# Side-chain swaps in a nanobody against a LysR family protein

The target was a regulatory helix-turn-helix LysR family protein from Stella, possibly a single domain of it.

Target sequence: MPSDEDAIRQQLRQRNLEAFRIVCETGSVTRAAERLKLSQPAVSQLIARIERSFGLRLFDRGLGRRLEATPAARALYLDVCRTLDAMARLEAAAVSLAKTRPAVKAGYGSDLSFYGD

Starting nanobody, numbered sequentially: QVQLVESGGGLVQAGDSLRLACAASGIDVSLYPMGWFRQAPGKEREYIARILTGGGKTYYADSVKGRYTISRDNAKNTAYLQMNSLKPEDTANYYCAASKFFNPGADESEYDYWGQGTQVTVSS

Here is the predicted structure of the unmutated complex.
């Protein structure tokens, strides 16, 4: 039980979720590798690890060379998109908060006119 | 086997509203992008609207934007096209479609499953 959940959690990295989403959307490991700036074998290995860790078959070869998403992959895609959108909103919030940080003035320790006459 | 069956067409007067339904079997409409197309006599089939999976983003052709609304009801496994302020030029056979692509556009070649159509006739 704990080892199965740990294996799933290890695959919930943003890079893995992005690779999965892009393979769904393009039907192509090669195009996903291009978008992620990774090699095609690297993306294939990411997908294979996700499949092993989740215990799910996510893609089949269709006619021609396009990958077809299984029903499990289509359902997972919905949750992956929500997760990646939430990560993007968090990033935007952090950036916005950093821009509105008050400036910290070096005041009391370096302003000797305040203390002395 | 995937089957899409449109209903709700008919004869209406200009200015009326009409709601088309597309009942699906063999696929889950929550997992496939759905679209609507129409074909007037003597014309090529025209893209009308589509709704994606997930957050259900919707897109519309300029000719119907503001007048038509695409939606779906996952519990009934059905997609809908609400058509308001109908005009005689909206007269056409309306087709429901579904796509194996996750982000299809307006090109009908991106849609894999099609219904047989339902006729909408708008009189002046």
């Amino acid at each position: 039980m704990p080892s199965d959940e740990d294996a799933i959690r290890q695959q919930l990295r943003q890079r893995n979720l992005e690779a999965f989403r892009i393979v769904c959307e393009t039907g192509s490991v090669t195009r996903a590798a291009e978008r992620l700036k990774l090699s095609q074998p690297a993306v294939s290995q990411l997908i294979a690890r996700i499949e092993r860790s989740f215990g799910l078959r996510l893609f089949d070869r269709g006619l021609g060379r396009r990958l077809e998403a299984t029903p499990a992959a289509r359902a997972l895609y919905l949750d992956v998109c929500r997760t990646l959108d939430a990560m993007a909103r968090l990033e935007a919030a952090a950036v916005s908060l950093a821009k509105t940080r008050p400036a910290v003035k070096a005041g009391y320790g370096s302003d000797l006119s305040f203390y002395g006459d | 086997q995937v089957q899409l069956v449109e209903s709700g067409g008919g004869l209406v007067q200009a200015g009326d509203s009409l709601r088309l339904a597309c009942a699906a079997s063999g696929i889950d409409v929550s997992l496939y992008p759905m679209g609507w197309f129409r074909q007037a006599p003597g014309k090529e089939r025209e893209y009308i609207a589509r709704i994606l999976t997930g957050g259900g983003k919707t897109y519309y052709a300029d000719s119907v934007k503001g007048r038509y609304t695409i939606s779906r009801d996952n519990a009934k496994n059905t997609a809908y096209l609400q058509m308001n302020s109908l005009k005689p030029e909206d007269t056409a056979n309306y087709y429901c479609a579904a796509s194996k692509f996750f982000n299809p556009g307006a090109d009908e070649s991106e849609y894999d499953y099609w219904g047989q159509g339902t006729q909408v006739t708008v009189s002046s």

All structures and binding effects described here were computed, not measured.

## CDR1 and CDR3 near target R66, E68 and R74

The first candidate carried three swaps: L to V at position 31, Y to D at position 32 and F to L at position 101. In the starting nanobody, the initial baseline, L31 lay against target R74 and L78, Y32 against target R74, and F101 against target R66. The predicted outcome was a large loss of affinity. No reliable binding mode emerged, and the loss could not be traced to any one swap.

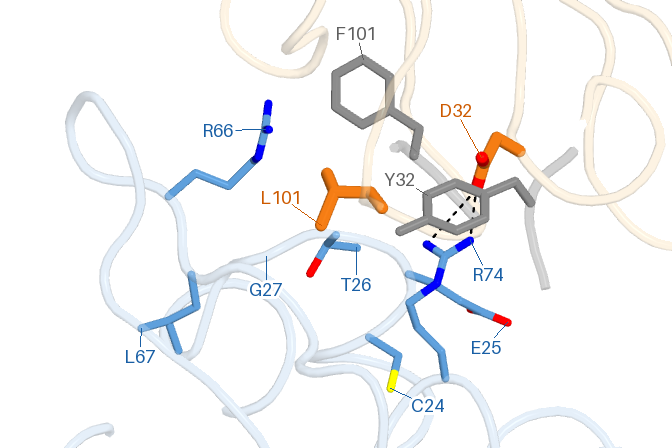
The swaps F to L at position 101 and Y to D at position 32 near target R66 and R74, with old side chains gray, new ones orange and target residues blue. Dashes in these pictures mark polar contacts in a single prediction; the description keeps to bonds found in a majority of the models.

The next candidate combined L to Q at position 31, T to F at position 53 and F to Y at position 101. L31 and F101 made the contacts just described, while T53, in CDR2, grazed target Y77 and L78. This variant was expected to bind less tightly than the baseline. Its placement on the target was uncertain, leaving the cause open.

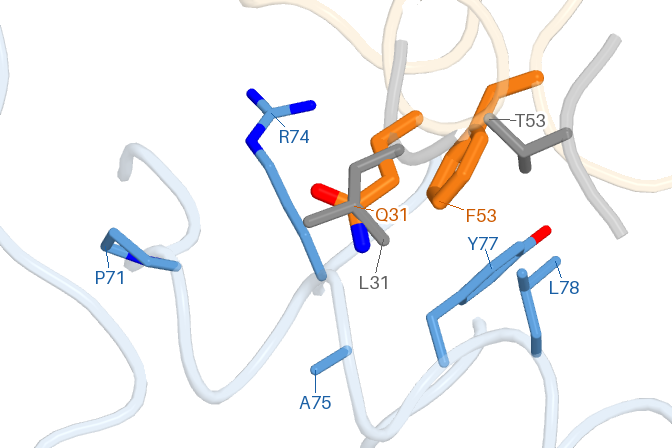
L to Q at position 31 and T to F at position 53, near target R74, Y77 and L78.

A single swap followed, K to F at position 100. K100 formed a salt bridge with target E68 and a backbone hydrogen bond to target R74. With this swap, predicted binding went down, and the complex could not be modelled with confidence. Phenylalanine has no charge to pair with glutamate, so losing the salt bridge was a likely cause.

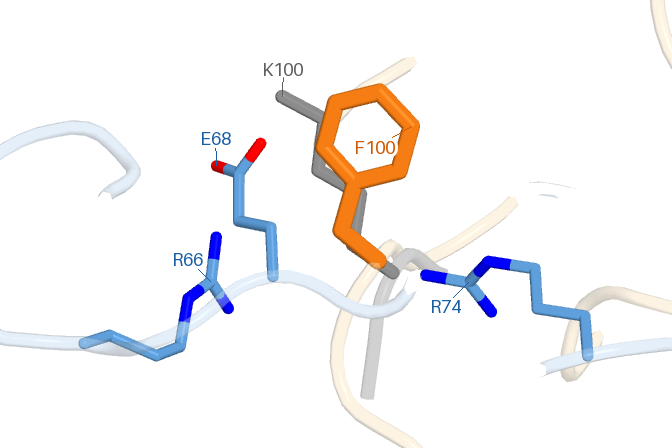
K to F at position 100, near target R66, E68 and R74.

Another candidate paired Y to W at position 32 with K to N at position 100. Both old residues touched target R74, and K100 also paired with target E68. The prediction was a loss of affinity, with no dependable structure. Removal of the positive charge again offered an explanation, although the bulkier tryptophan may have contributed.

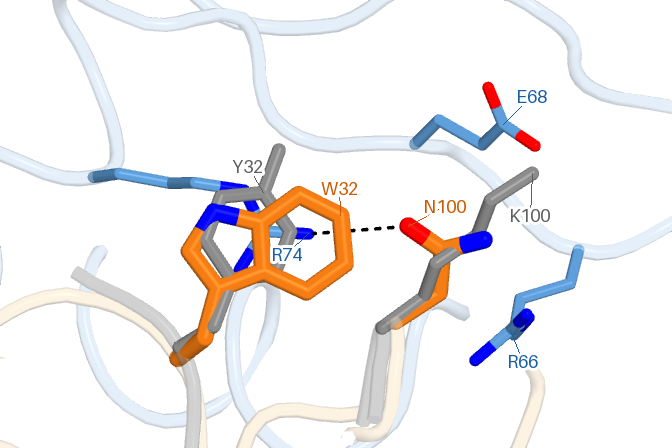
K to N at position 100 and Y to W at position 32, near target E68 and R74.

Next came S to P at position 30 with F to S at position 101. S30 brushed target L78, and F101 rested on target R66. Taken as a whole, this variant was predicted to bind more tightly, and it became the baseline. P30 still brushed target L78, while S101 scarcely reached target R66, so the contacts did not explain the gain. Proline may have stiffened CDR1, or serine may have suited CDR3 better than an aromatic ring.

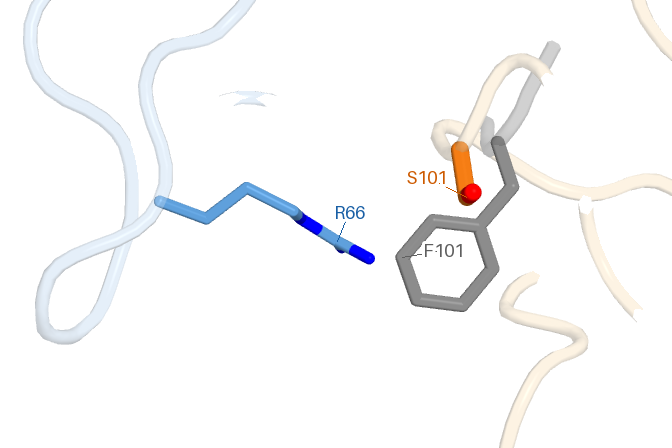
F to S at position 101, beside target R66.

## The loops facing the target's helices

The following candidate made the swaps L to V at position 31 and G to A at position 54. L31 lay against target R74 and L78, now with a backbone hydrogen bond to that arginine, and G54 skimmed target Y77, L78 and C81. With these swaps, modelled binding went down. V31 kept the leucine's contacts and A54 settled against target Y77 and C81, so the contacts gave no clear reason.

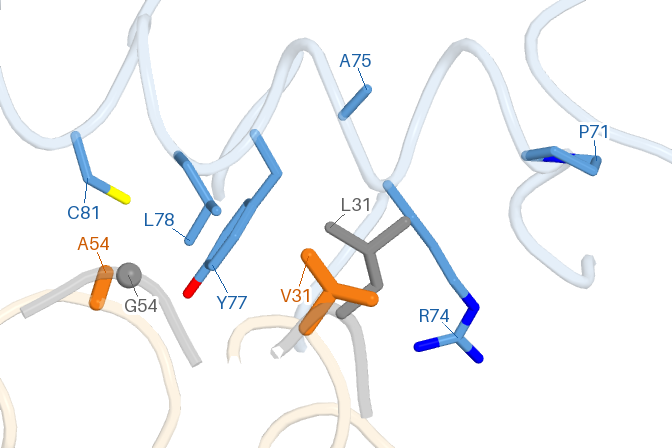
L to V at position 31 and G to A at position 54, near target R74, Y77, L78 and C81.

Three swaps then came together: Y to A at position 32, F to L at position 102 and N to K at position 103. Y32 leaned on target R74, F102 nestled among target C24, E25, A69, R74 and Y77, and N103 just reached target E25. The computed outcome was a large loss of affinity. No convincing complex was found. Removing two aromatic rings around target R74 may have cost packing, but the lysine's effect could not be separated from theirs.

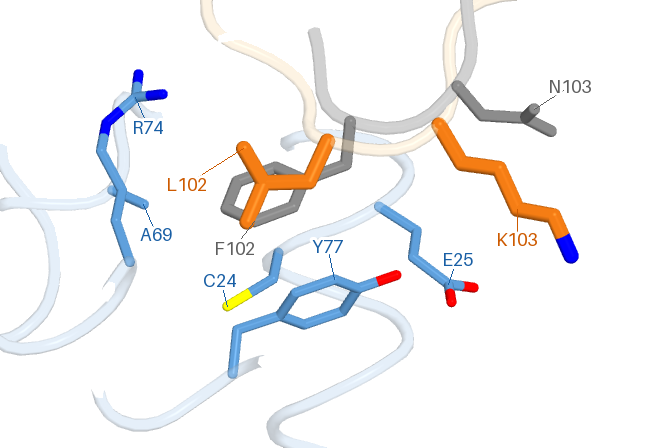
F to L at position 102 and N to K at position 103, near target C24, E25, R74 and Y77.

Another candidate joined L to I at position 31, S to R at position 101 and F to L at position 102. L31 contacted target R74 and L78, S101 grazed target R66, and F102 occupied the patch around target C24 and Y77. This variant was expected to bind far less tightly than the baseline. It could not be placed reliably, and any of the swaps might have been responsible.

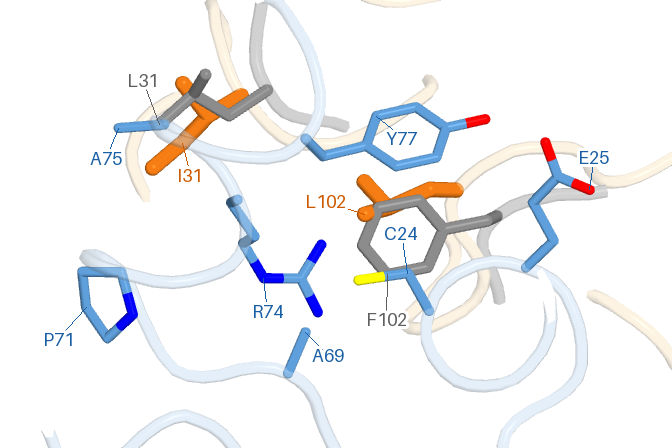
F to L at position 102 and L to I at position 31, near target C24, E25, R74 and Y77.

The swap T to F at position 53 was then tried alone, replacing a threonine that lightly touched target Y77 and L78. Predicted binding went down. F53 did pack against both residues, so added contact was no guarantee of improvement. The ring may have carried a cost in loop shape that the contacts did not reveal.

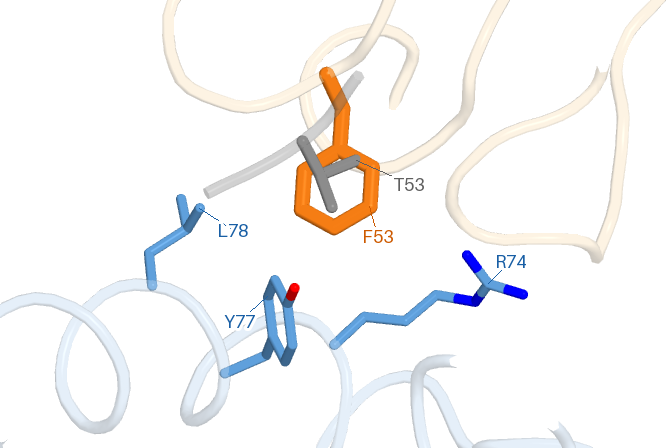
T to F at position 53, near target R74, Y77 and L78.

Also tried alone was L to I at position 31, where leucine met target R74 and L78. The predicted outcome was a large loss of affinity, and the binding mode became uncertain. Isoleucine matches leucine in size but, like valine, branches next to the backbone, so shape probably mattered here. This swap could by itself have accounted for the loss in the earlier triple that contained it.

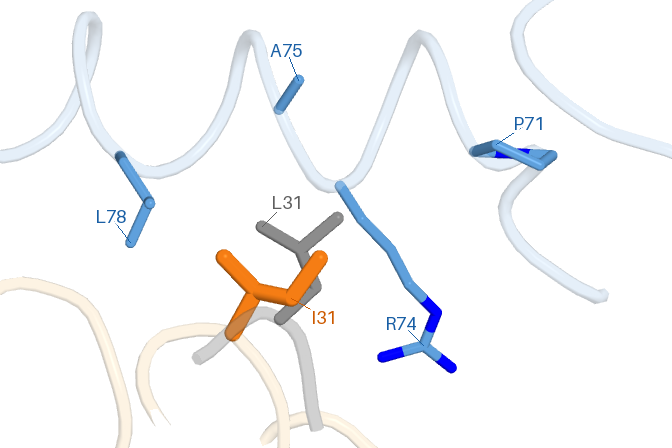
L to I at position 31, near target P71, R74, A75 and L78.

The next swap was G to W at position 54, where glycine made only glancing contact with target Y77, L78 and C81. Taken alone, it was predicted to tighten binding, and this candidate became the baseline. W54 lay along target L78, C81, R82 and D85 and hydrogen-bonded to the aspartate, while K100 gained packing against target E68. The broad indole probably covered helix surface that glycine had left open, with its NH suited to a carboxylate partner.

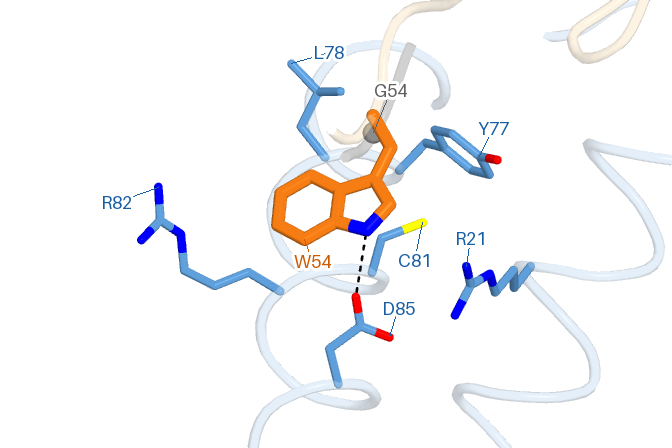
G to W at position 54, near target L78, C81, R82 and D85.

## CDR3 and its neighbouring loops

The swap F to I at position 102 replaced the ring that sat among target C24, E25, A69, R74 and Y77. Predicted binding stayed about the same, and the baseline was kept. I102 touched only target C24, E25 and Y77. L31 lost its hydrogen bond to target R74 and its packing with target L78, and K100 lost its salt bridge. Isoleucine apparently served this patch adequately, though it was unclear why the lost contacts cost so little.

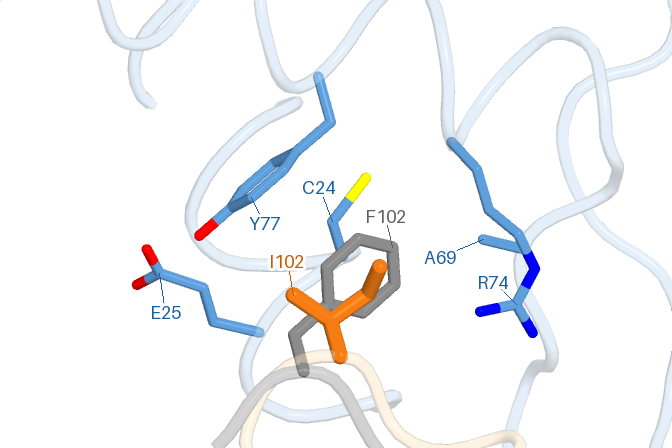
F to I at position 102, near target C24, E25, A69, R74 and Y77.

The next candidate paired Y to I at position 32 with K to H at position 100. In this baseline Y32 both packed against and hydrogen-bonded to target R74, while K100 engaged target E68 and R74. The prediction was a large loss of affinity, without a trustworthy structure. Histidine is mostly neutral and isoleucine lacks tyrosine's ring and hydroxyl, so either swap could have weakened the interface.

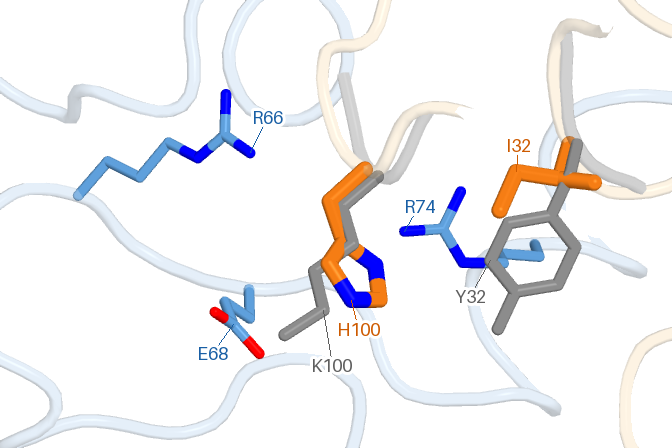
K to H at position 100 and Y to I at position 32, overlaid on the baseline's pose near target E68 and R74.

Then W to G at position 54 was combined with S to N at position 101. W54 covered the target helix from L78 to D85, and S101 brushed target R66. This variant was expected to bind less tightly than the baseline. N101 formed a hydrogen bond to target R66, but G54 hardly reached the helix and K100 lost its packing against target E68. Given the earlier single swap at position 54, removing tryptophan was the likelier cause.

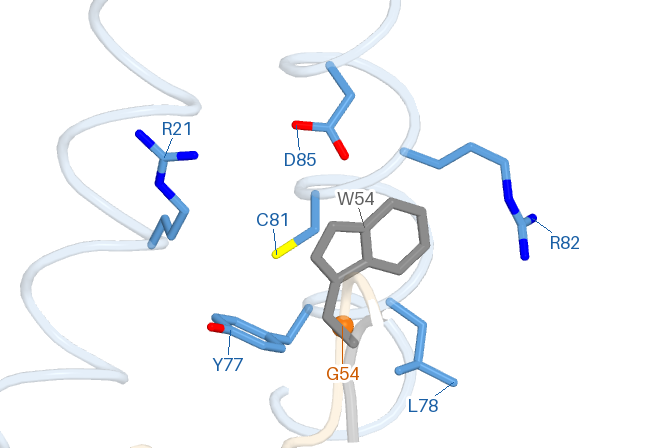
W to G at position 54, near target L78, C81, R82 and D85.

The swap S to A at position 101 removed the hydroxyl from a residue in faint contact with target R66. Computed binding stayed roughly level, and the baseline kept its serine. A101 had no persistent target contact, and K100 no longer packed against target E68. The hydroxyl therefore seemed to contribute little.

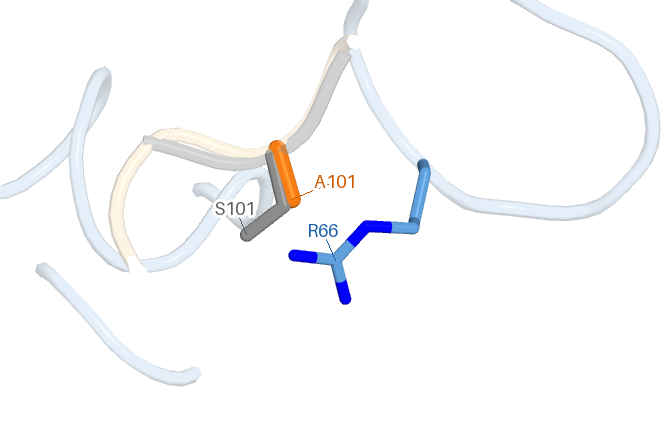
S to A at position 101, beside target R66.

Another candidate combined Y to R at position 32 with T to F at position 53. Y32 packed and hydrogen-bonded with target R74, and T53 skimmed target Y77 and L78. The predicted outcome was a large loss of affinity, with no well-defined complex. F53 alone had been less damaging in an earlier baseline, suggesting an added penalty for replacing tyrosine with a positive charge beside target R74.

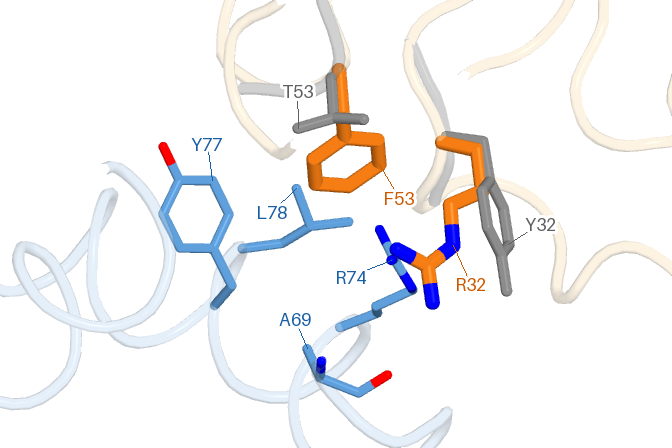
T to F at position 53 and Y to R at position 32, overlaid on the baseline's pose near target R74, Y77 and L78.

Three adjacent swaps followed: S to R at position 101, F to I at position 102 and N to E at position 103. S101 grazed target R66, F102 filled the patch around target C24 and Y77, and N103 had no lasting contact. With these swaps, predicted binding went up, and the candidate became the baseline.

R101 packed against target R66, I102 against target C24, E25 and Y77, and E103 against target E25. W54 gained contact with target Y77, while L31 lost its hydrogen bond to target R74 and its packing with target L78. Both R101 and E103 sat near like charges, which normally repel. Added packing may have outweighed that cost, but no single swap could be credited.

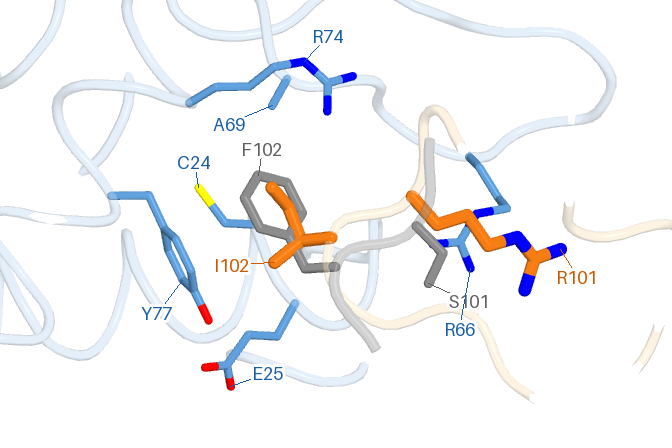
F to I at position 102 and S to R at position 101, near target C24, E25, R66 and Y77.

## The whole interface

That candidate was the best overall, carrying P30, W54, R101, I102 and E103. It was predicted to bind far better than the starting nanobody, with moderate confidence in the modelled interface.

Final sequence: QVQLVESGGGLVQAGDSLRLACAASGIDVPLYPMGWFRQAPGKEREYIARILTWGGKTYYADSVKGRYTISRDNAKNTAYLQMNSLKPEDTANYYCAASKRIEPGADESEYDYWGQGTQVTVSS

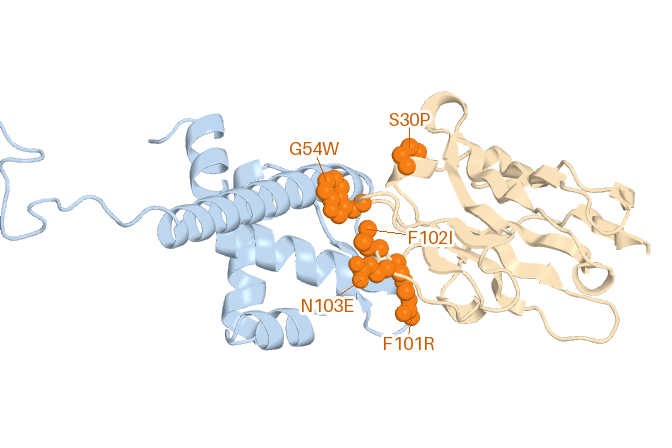
The whole final complex, with the target pale blue, the nanobody pale orange and side chains that differ from the start as orange spheres.

The predictions favored a binder with leucine at position 31 and tyrosine at position 32 against target R74, lysine at position 100 opposite target E68, and tryptophan at position 54 along the target helix from Y77 to D85. Position 102 accepted the hydrophobic phenylalanine or isoleucine against target C24, E25 and Y77. Position 101 was more permissive, taking small residues or arginine, while P30, R101 and E103 were favored only as parts of combinations.

The predictions argued against branching next to the backbone at position 31, phenylalanine at position 53 and removing the lysine at position 100. Every candidate that replaced Y32 or put leucine at position 102 also lost predicted affinity, although those swaps were never tested alone.